Researcher: This site on a thioredoxin-dependent peroxiredoxin from Halobacteria sets leucines among acidic side chains and arginines, so a binder must cover greasy surface without stranding charges. Our binder is a nanobody, and numbering is sequential along each chain.

Target: MTLDEGSDAPTVTAPNQDGEAVSLEFDEPTVVYFYPKDDTPGCTIEANQFQREYETYRDAGVDVYGVSRDDVDSHDSFCQQEGLEFDLLADPDAEIADAFDVELRDSGVTTRTTFFLADGEVKAVYESVDPDGHARDILLDALDDGLVSLPE

Starting nanobody: ELQLVESGGGLVQAGGSLTVSCAASGFKLHRRDTGWSRQAPGKERELVAAISVFGTTYYADTVKGRFTISRDNAKNTLYLQMNSLKPEDTAMYYCAAATHPSWKLTLASFDYWGQGTQVTVSG

Predicted starting complex, target first:
């Protein structure tokens, strides 16, 4: 049972892959995607496809953050290996996952769940995500719903 | 069920213009990469023009500056405006759509095709 559309967005403070604190209130359009674990096949596909769409995300004014229970050092290695330009947030104690009511698998990793946030509010929720095509579909949905626009 | 139906082909004199159309049903064109390929007798199919979901376009060098791809989202229709036509543009023209994202608009990116519409350019 994740947070519903229309809920107030939780605030987030967590270290990124560089060990720098990131504080998010989600006033600006933001995608937060939860994934099970760094360096696994599905999570690599998802991260790479977000990276392939990232220039278009920035053009639409949408920030991207990945969240897993991996630590800062794991995220740093994953970002370097895959060439990621967006931040990964370390959530080893599942505090971010808990704030978003994201379910954990029996192994303790997060399920693949994505939120689109804006104006301090949850605008869209994606559960049981298939990594292939996900990053593009989120942005297309936001454009179709009038939440963001691309420059002409 | 996904369908792509081309129309607007015909006979045209060299130097003339022609617009071919593709009516899509079963999906929204603006949510998929779409394009046009062509195949002349005895030749391999080639990608002529394409447009991504975000509006980025591709044109084959042989048609660049003469052909324009566009879409009308309200009519769910893809267009190819062909100007300054040459006899070597004679081919069957096929509308195309992709089911998966691709980082590059190539012939291999597309997995749905229409039946085609014949364009014949006489000199």
């Amino acid at each position: 049972m994740t947070l519903d559309e229309g809920s107030d967005a939780p605030t987030v403070t967590a270290p990124n892959q560089d060990g720098e604190a990131v504080s998010l209130e989600f006033d600006e359009p933001t995608v937060v995607y939860f994934y099970p674990k760094d360096d696994t096949p599905g999570c690599t596909i998802e991260a790479n496809q977000f990276q392939r769409e990232y220039e278009t995300y920035r053009d639409a004014g949408v920030d991207v953050y990945g969240v897993s229970r991996d630590d800062v050092d794991s995220h740093d290695s994953f970002c370097q290996q895959e060439g990621l330009e967006f931040d990964l947030l370390a959530d080893p104690d599942a505090e971010i996952a808990d704030a978003f009511d994201v379910e954990l698998r029996d192994s303790g990793v997060t399920t693949r769940t994505t939120f689109f946030l804006a104006d301090g509010e949850v605008k869209a929720v994606y559960e049981s995500v298939d990594p292939d095509g996900h990053a593009r579909d989120i942005l297309l949905d936001a454009l179709d719903d009038g939440l963001v626009s691309l420059p002409e | 069920e996904l369908q792509l139906v081309e129309s607007g082909g015909g006979l045209v004199q060299a130097g003339g213009s022609l617009t071919v159309s593709c009516a899509a049903s079963g999906f929204k064109l603006h949510r998929r990469d779409t394009g046009w390929s062509r195949q002349a007798p005895g030749k391999e199919r080639e990608l002529v023009a394409a447009i991504s979901v975000f509006g980025t376009t591709y044109y084959a060098d042989t048609v660049k500056g003469r052909f324009t791809i566009s879409r009308d989202n309200a009519k769910n229709t893809l267009y190819l405006q062909m100007n300054s036509l040459k006899p070597e543009d004679t081919a069957m023209y096929y509308c195309a759509a992709a089911t998966h994202p691709s980082w590059k608009l190539t012939l291999a990116s597309f997995d749905y095709w229409g039946q085609g519409t014949q364009v014949t350019v006489s000199g």

Modeller: Every outcome and contact here reflects a structure prediction model's view of the interface, not a lab result.

Researcher: The starting nanobody is our working design. Would its R31K mutant bind any differently?

Modeller: Yes, more weakly, by prediction. In CDR1, R31 forms salt bridges with the target's D141 and D144, lies against L140 and hydrogen-bonds to its backbone. The mutant has no reliable pose. Lysine keeps the charge, so arginine's broad, hydrogen-bonding tip probably matters.

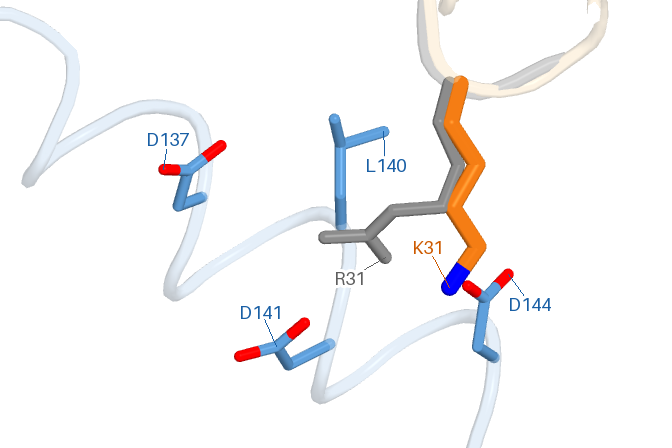
R31K near L140, D141 and D144, with the old side chain gray, the new one orange and target residues blue. Only one of the repeated predictions is pictured each time, with dashes for its possible hydrogen bonds; the text counts only contacts that most of the models share.

Researcher: What is the predicted effect of F54N/P101Y on binding?

Modeller: Negative. F54, in CDR2, nestles among the target's T56, R136, L139, L140, L143 and L150, while P101, in CDR3, rests on its G133 and R136. Asparagine may suit the leucines poorly, or tyrosine may crowd, but the mutant's placement is uncertain.

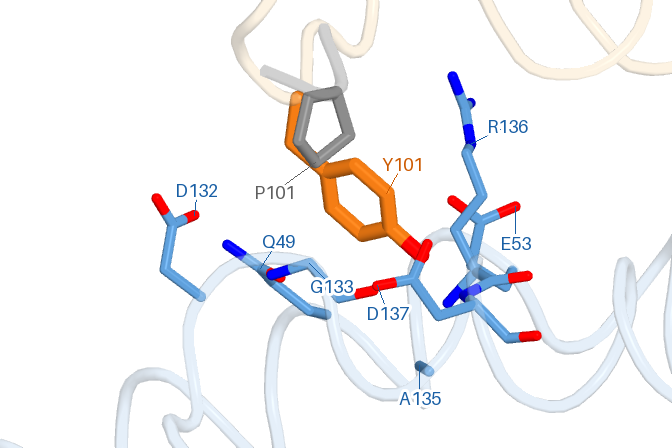
P101Y near the target's G133 and R136.

Researcher: In what direction, if any, would W103S move binding?

Modeller: Downward, as modelled. CDR3's W103 lies against the target's R52, and aromatic rings pair well with arginine. Serine presumably cannot replace that surface, though no dependable pose emerges.

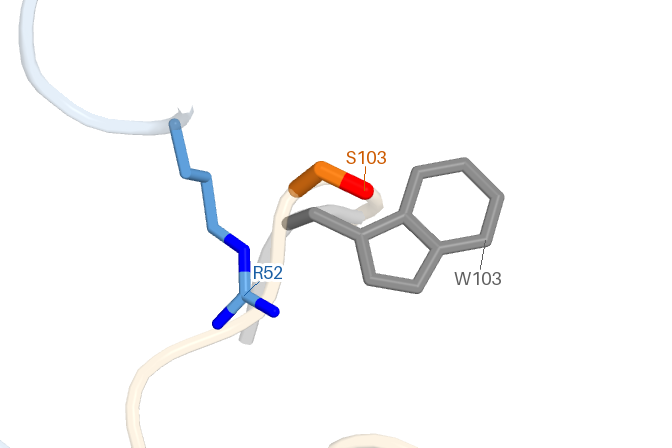
W103S beside the target's R52.

Researcher: Is F54S predicted to strengthen or weaken binding?

Modeller: Predicted to weaken it. The new contacts are unresolved, but a small polar serine would likely leave the target's leucine patch uncovered.

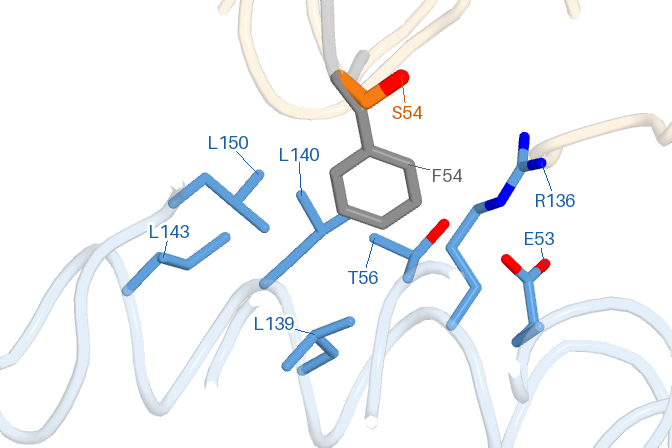
F54S near the target's L139, L140 and L143.

Researcher: Is binding worse or better with R31Y/W103Y?

Modeller: Worse in the prediction, with no settled pose. Tyrosine cannot reproduce R31's salt bridges, and it offers the target's R52 a smaller ring than W103 does. This mutant cannot separate those effects.

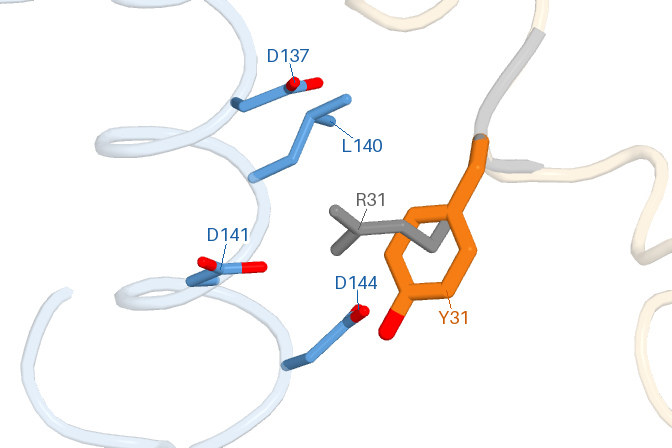
R31Y near the target's D141 and D144.

Researcher: Is P101L/S102G harmful or helpful to the complex?

Modeller: Predicted harmful. Binder P101 sits against the target's G133 and R136, whereas S102 only grazes that arginine. Removing proline and adding glycine could both loosen CDR3, though there is no trustworthy pose to check.

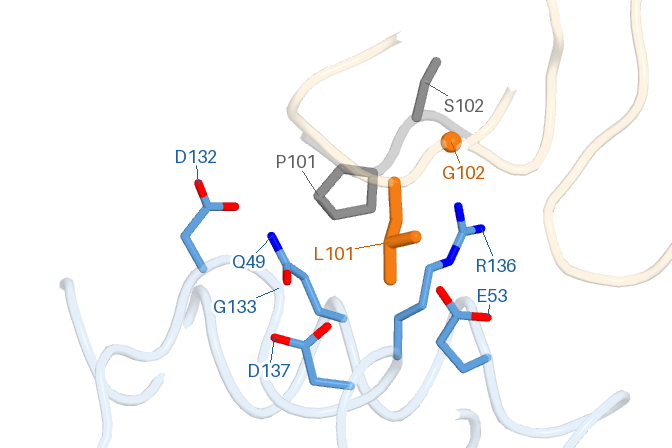
P101L/S102G near the target's G133 and R136.

Researcher: Would F54L/P101I bind any differently from the working design?

Modeller: Yes, it is expected to bind more weakly. Both positions stay nonpolar, yet the mutant cannot be placed reliably. Greasiness alone seems insufficient: the flat ring, the rigid proline or both may matter.

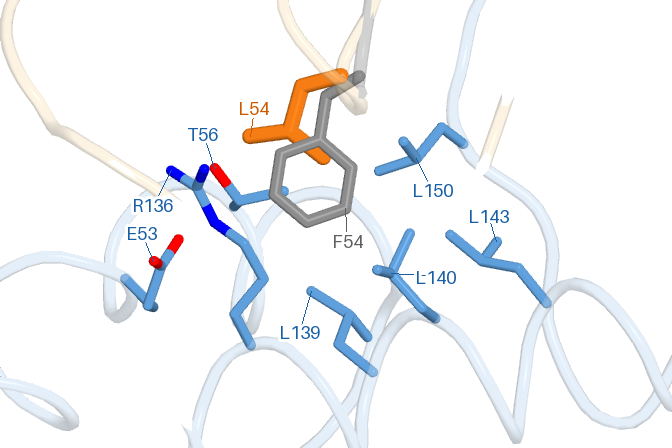
F54L near the target's L139, L140 and L143.

Researcher: What is the effect of R31Y alone?

Modeller: Negative for predicted binding, even with W103 intact. Its contacts are uncertain, but a neutral ring plausibly serves the target's D141 and D144 less well than arginine.

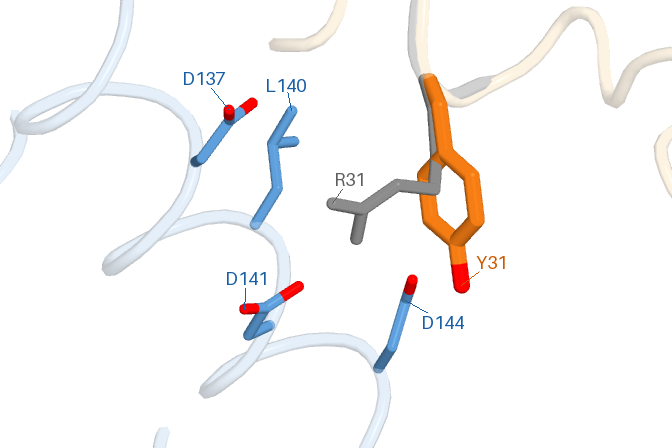
R31Y beside the target's L140, D141 and D144.

Researcher: Which way, if any, would V53W move binding?

Modeller: Downward, by prediction. CDR2's V53 fits against the target's R136 and L140. Tryptophan may be too bulky there, although no clear pose demonstrates a clash.

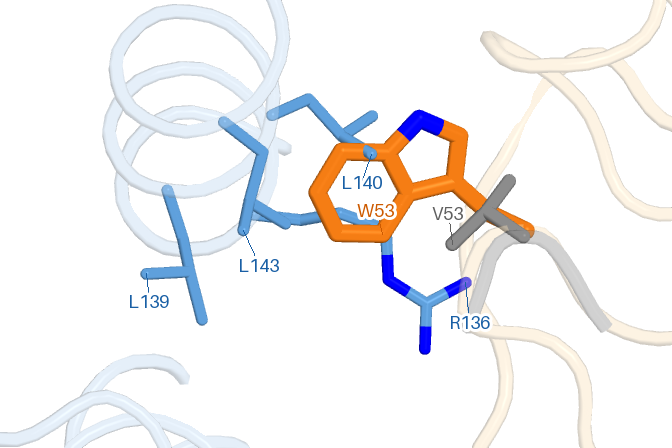
V53W near the target's R136 and L140.

Researcher: Should P101M/W103D strengthen or weaken binding?

Modeller: It is predicted to weaken it, leaving the pose undetermined. Methionine puts a flexible chain where proline meets the target's G133 and R136. Aspartate could in principle pair with the target's R52, but gives up the aromatic surface. Either substitution could be responsible.

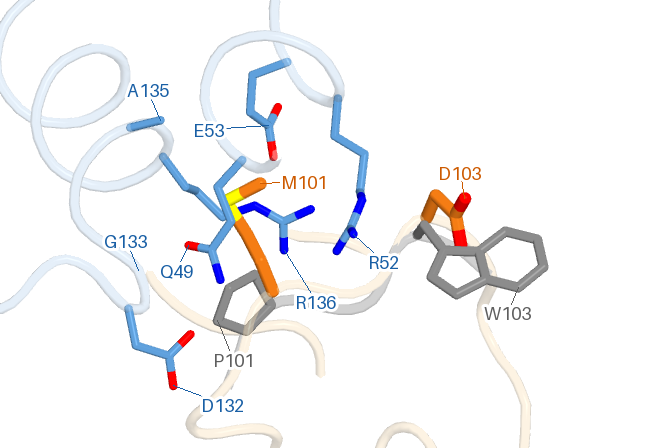
P101M/W103D near the target's R52, G133 and R136.

Researcher: Is binding worse or better with R31T/F54Y?

Modeller: Worse, as computed, with no convincing pose. Threonine lacks R31's reach and charge, while tyrosine brings a hydroxyl to the ring that meets the target's leucines. Both are plausible costs.

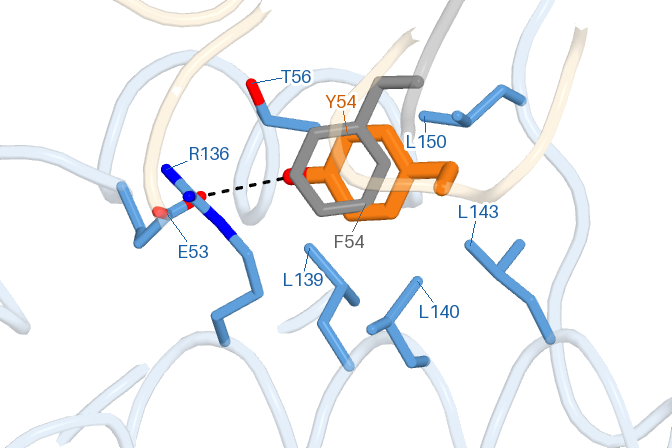
F54Y near the target's T56, L139 and L143.

Researcher: Is R31H harmful or helpful?

Modeller: Harmful in the model, so the working design is still the starting one. The new contacts are unclear, but histidine is shorter and mostly neutral, and probably cannot span the target's D141 and D144.

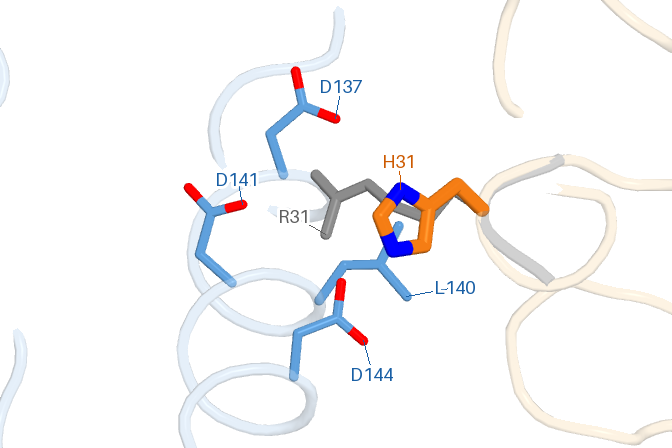
R31H near the target's D141 and D144.

Researcher: Would V53P/W103Y bind any differently?

Modeller: Yes, more strongly, by prediction, and it becomes the working design. P53 keeps valine's contacts with the target's R136 and L140, perhaps while stiffening CDR2. Y103 still meets the target's R52, now also lies against Q49 and E53, and hydrogen-bonds to E53. A ring with a polar tip seems suited to this polar stretch of helix.

Elsewhere, binder H100 settles against the target's D132, while binder F54 loses touch with the target's L150. Neither substitution can take sole credit. W103Y also appears in the losing R31Y/W103Y mutant, but R31Y is unfavorable by itself.

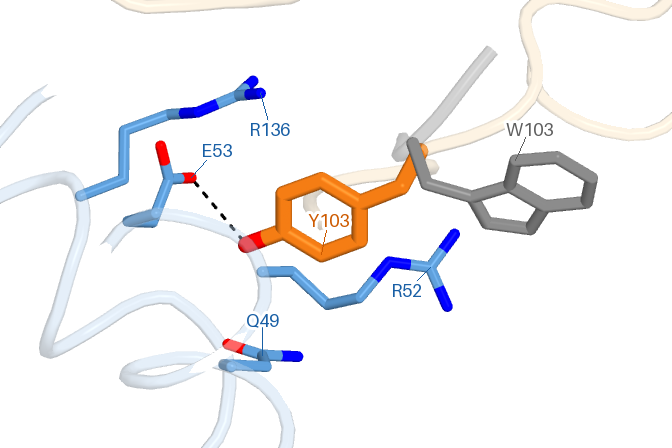
W103Y near the target's Q49, R52 and E53.

Researcher: On that background, what is the effect of P101N/K104D?

Modeller: Negative for modelled binding. N101 trades proline's packing against the target's G133 and R136 for a hydrogen bond to R136. Also in CDR3, K104 only brushes the target's R52, and D104 makes no lasting contact. The new bond apparently fails to repay the combined changes.

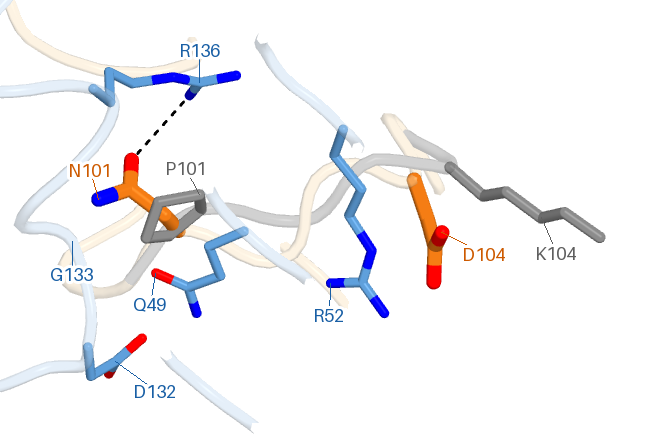
P101N/K104D near the target's R52, G133 and R136.

Researcher: In what direction, if any, would P101N alone move binding?

Modeller: Downward, as predicted. N101 merely skims the target's D132, G133 and R136. Binder Y103 shifts its hydrogen bond from the target's E53 to Q49 and gains contact with R136, while binder H100 loses its packing against D132. Proline may therefore both supply a snug contact and position its neighbors.

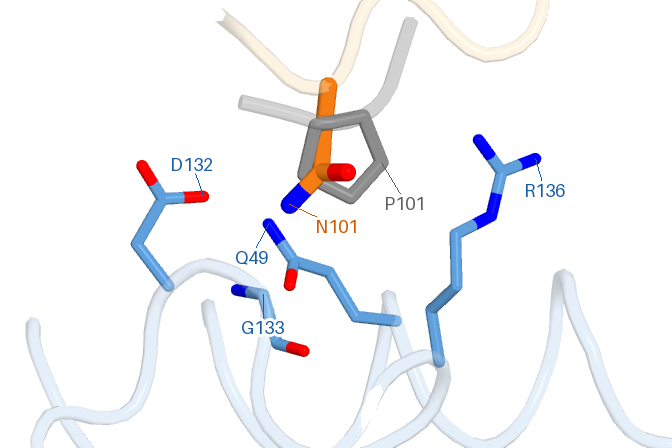
P101N near the target's D132, G133 and R136.

Researcher: Is H100K predicted to strengthen or weaken binding?

Modeller: Predicted to strengthen it greatly, so the working design takes it on. In CDR3, H100 touches and hydrogen-bonds to the target's D132. K100 still lies against D132, hydrogen-bonds to its backbone and adds a salt bridge to the target's D130. Lysine's length and positive charge likely suit this acidic loop.

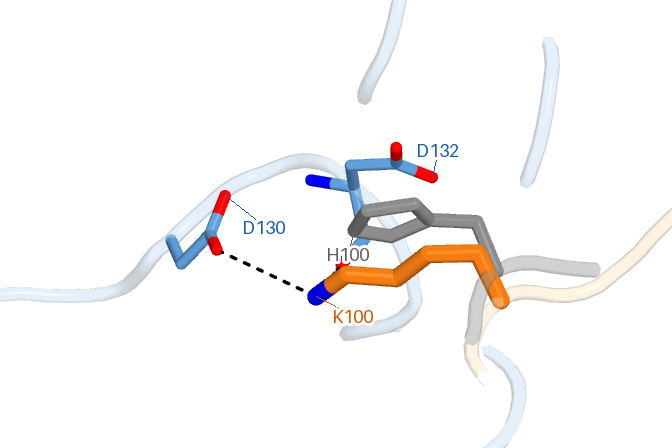
H100K beside the target's D130 and D132.

Researcher: Which design is best overall?

Modeller: V53P/H100K/W103Y, whose predicted binding is far better than the starting nanobody's, with moderate confidence in the interface.

Its sequence: ELQLVESGGGLVQAGGSLTVSCAASGFKLHRRDTGWSRQAPGKERELVAAISPFGTTYYADTVKGRFTISRDNAKNTLYLQMNSLKPEDTAMYYCAAATKPSYKLTLASFDYWGQGTQVTVSG

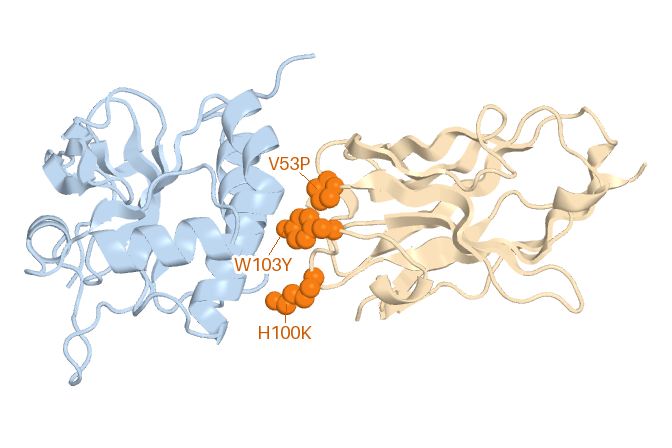
The whole final complex, with the target pale blue, the binder pale orange and the V53P/H100K/W103Y side chains as orange spheres.

Researcher: What does this target want from a binder?

Modeller: The predictions favor a nonpolar center surrounded by matched charges. Binder F54 covers the target's leucines, with compact prolines at 53 and 101 against the target's R136. Binder K100 reaches the target's D130, and binder R31 pairs with its D137, D141 and D144 in the final design. At 103 they favor an aromatic ring against the target's R52, with tyrosine, alongside P53, adding a bond to its E53. Binder H30 hydrogen-bonds to the target's D144 and binder D33 pairs with its R136, though neither position is varied.

They argue against replacing R31, even with lysine, and against tryptophan's bulk at 53, shrinking the rings at 54 or 103 to serine, or giving up the proline at 101.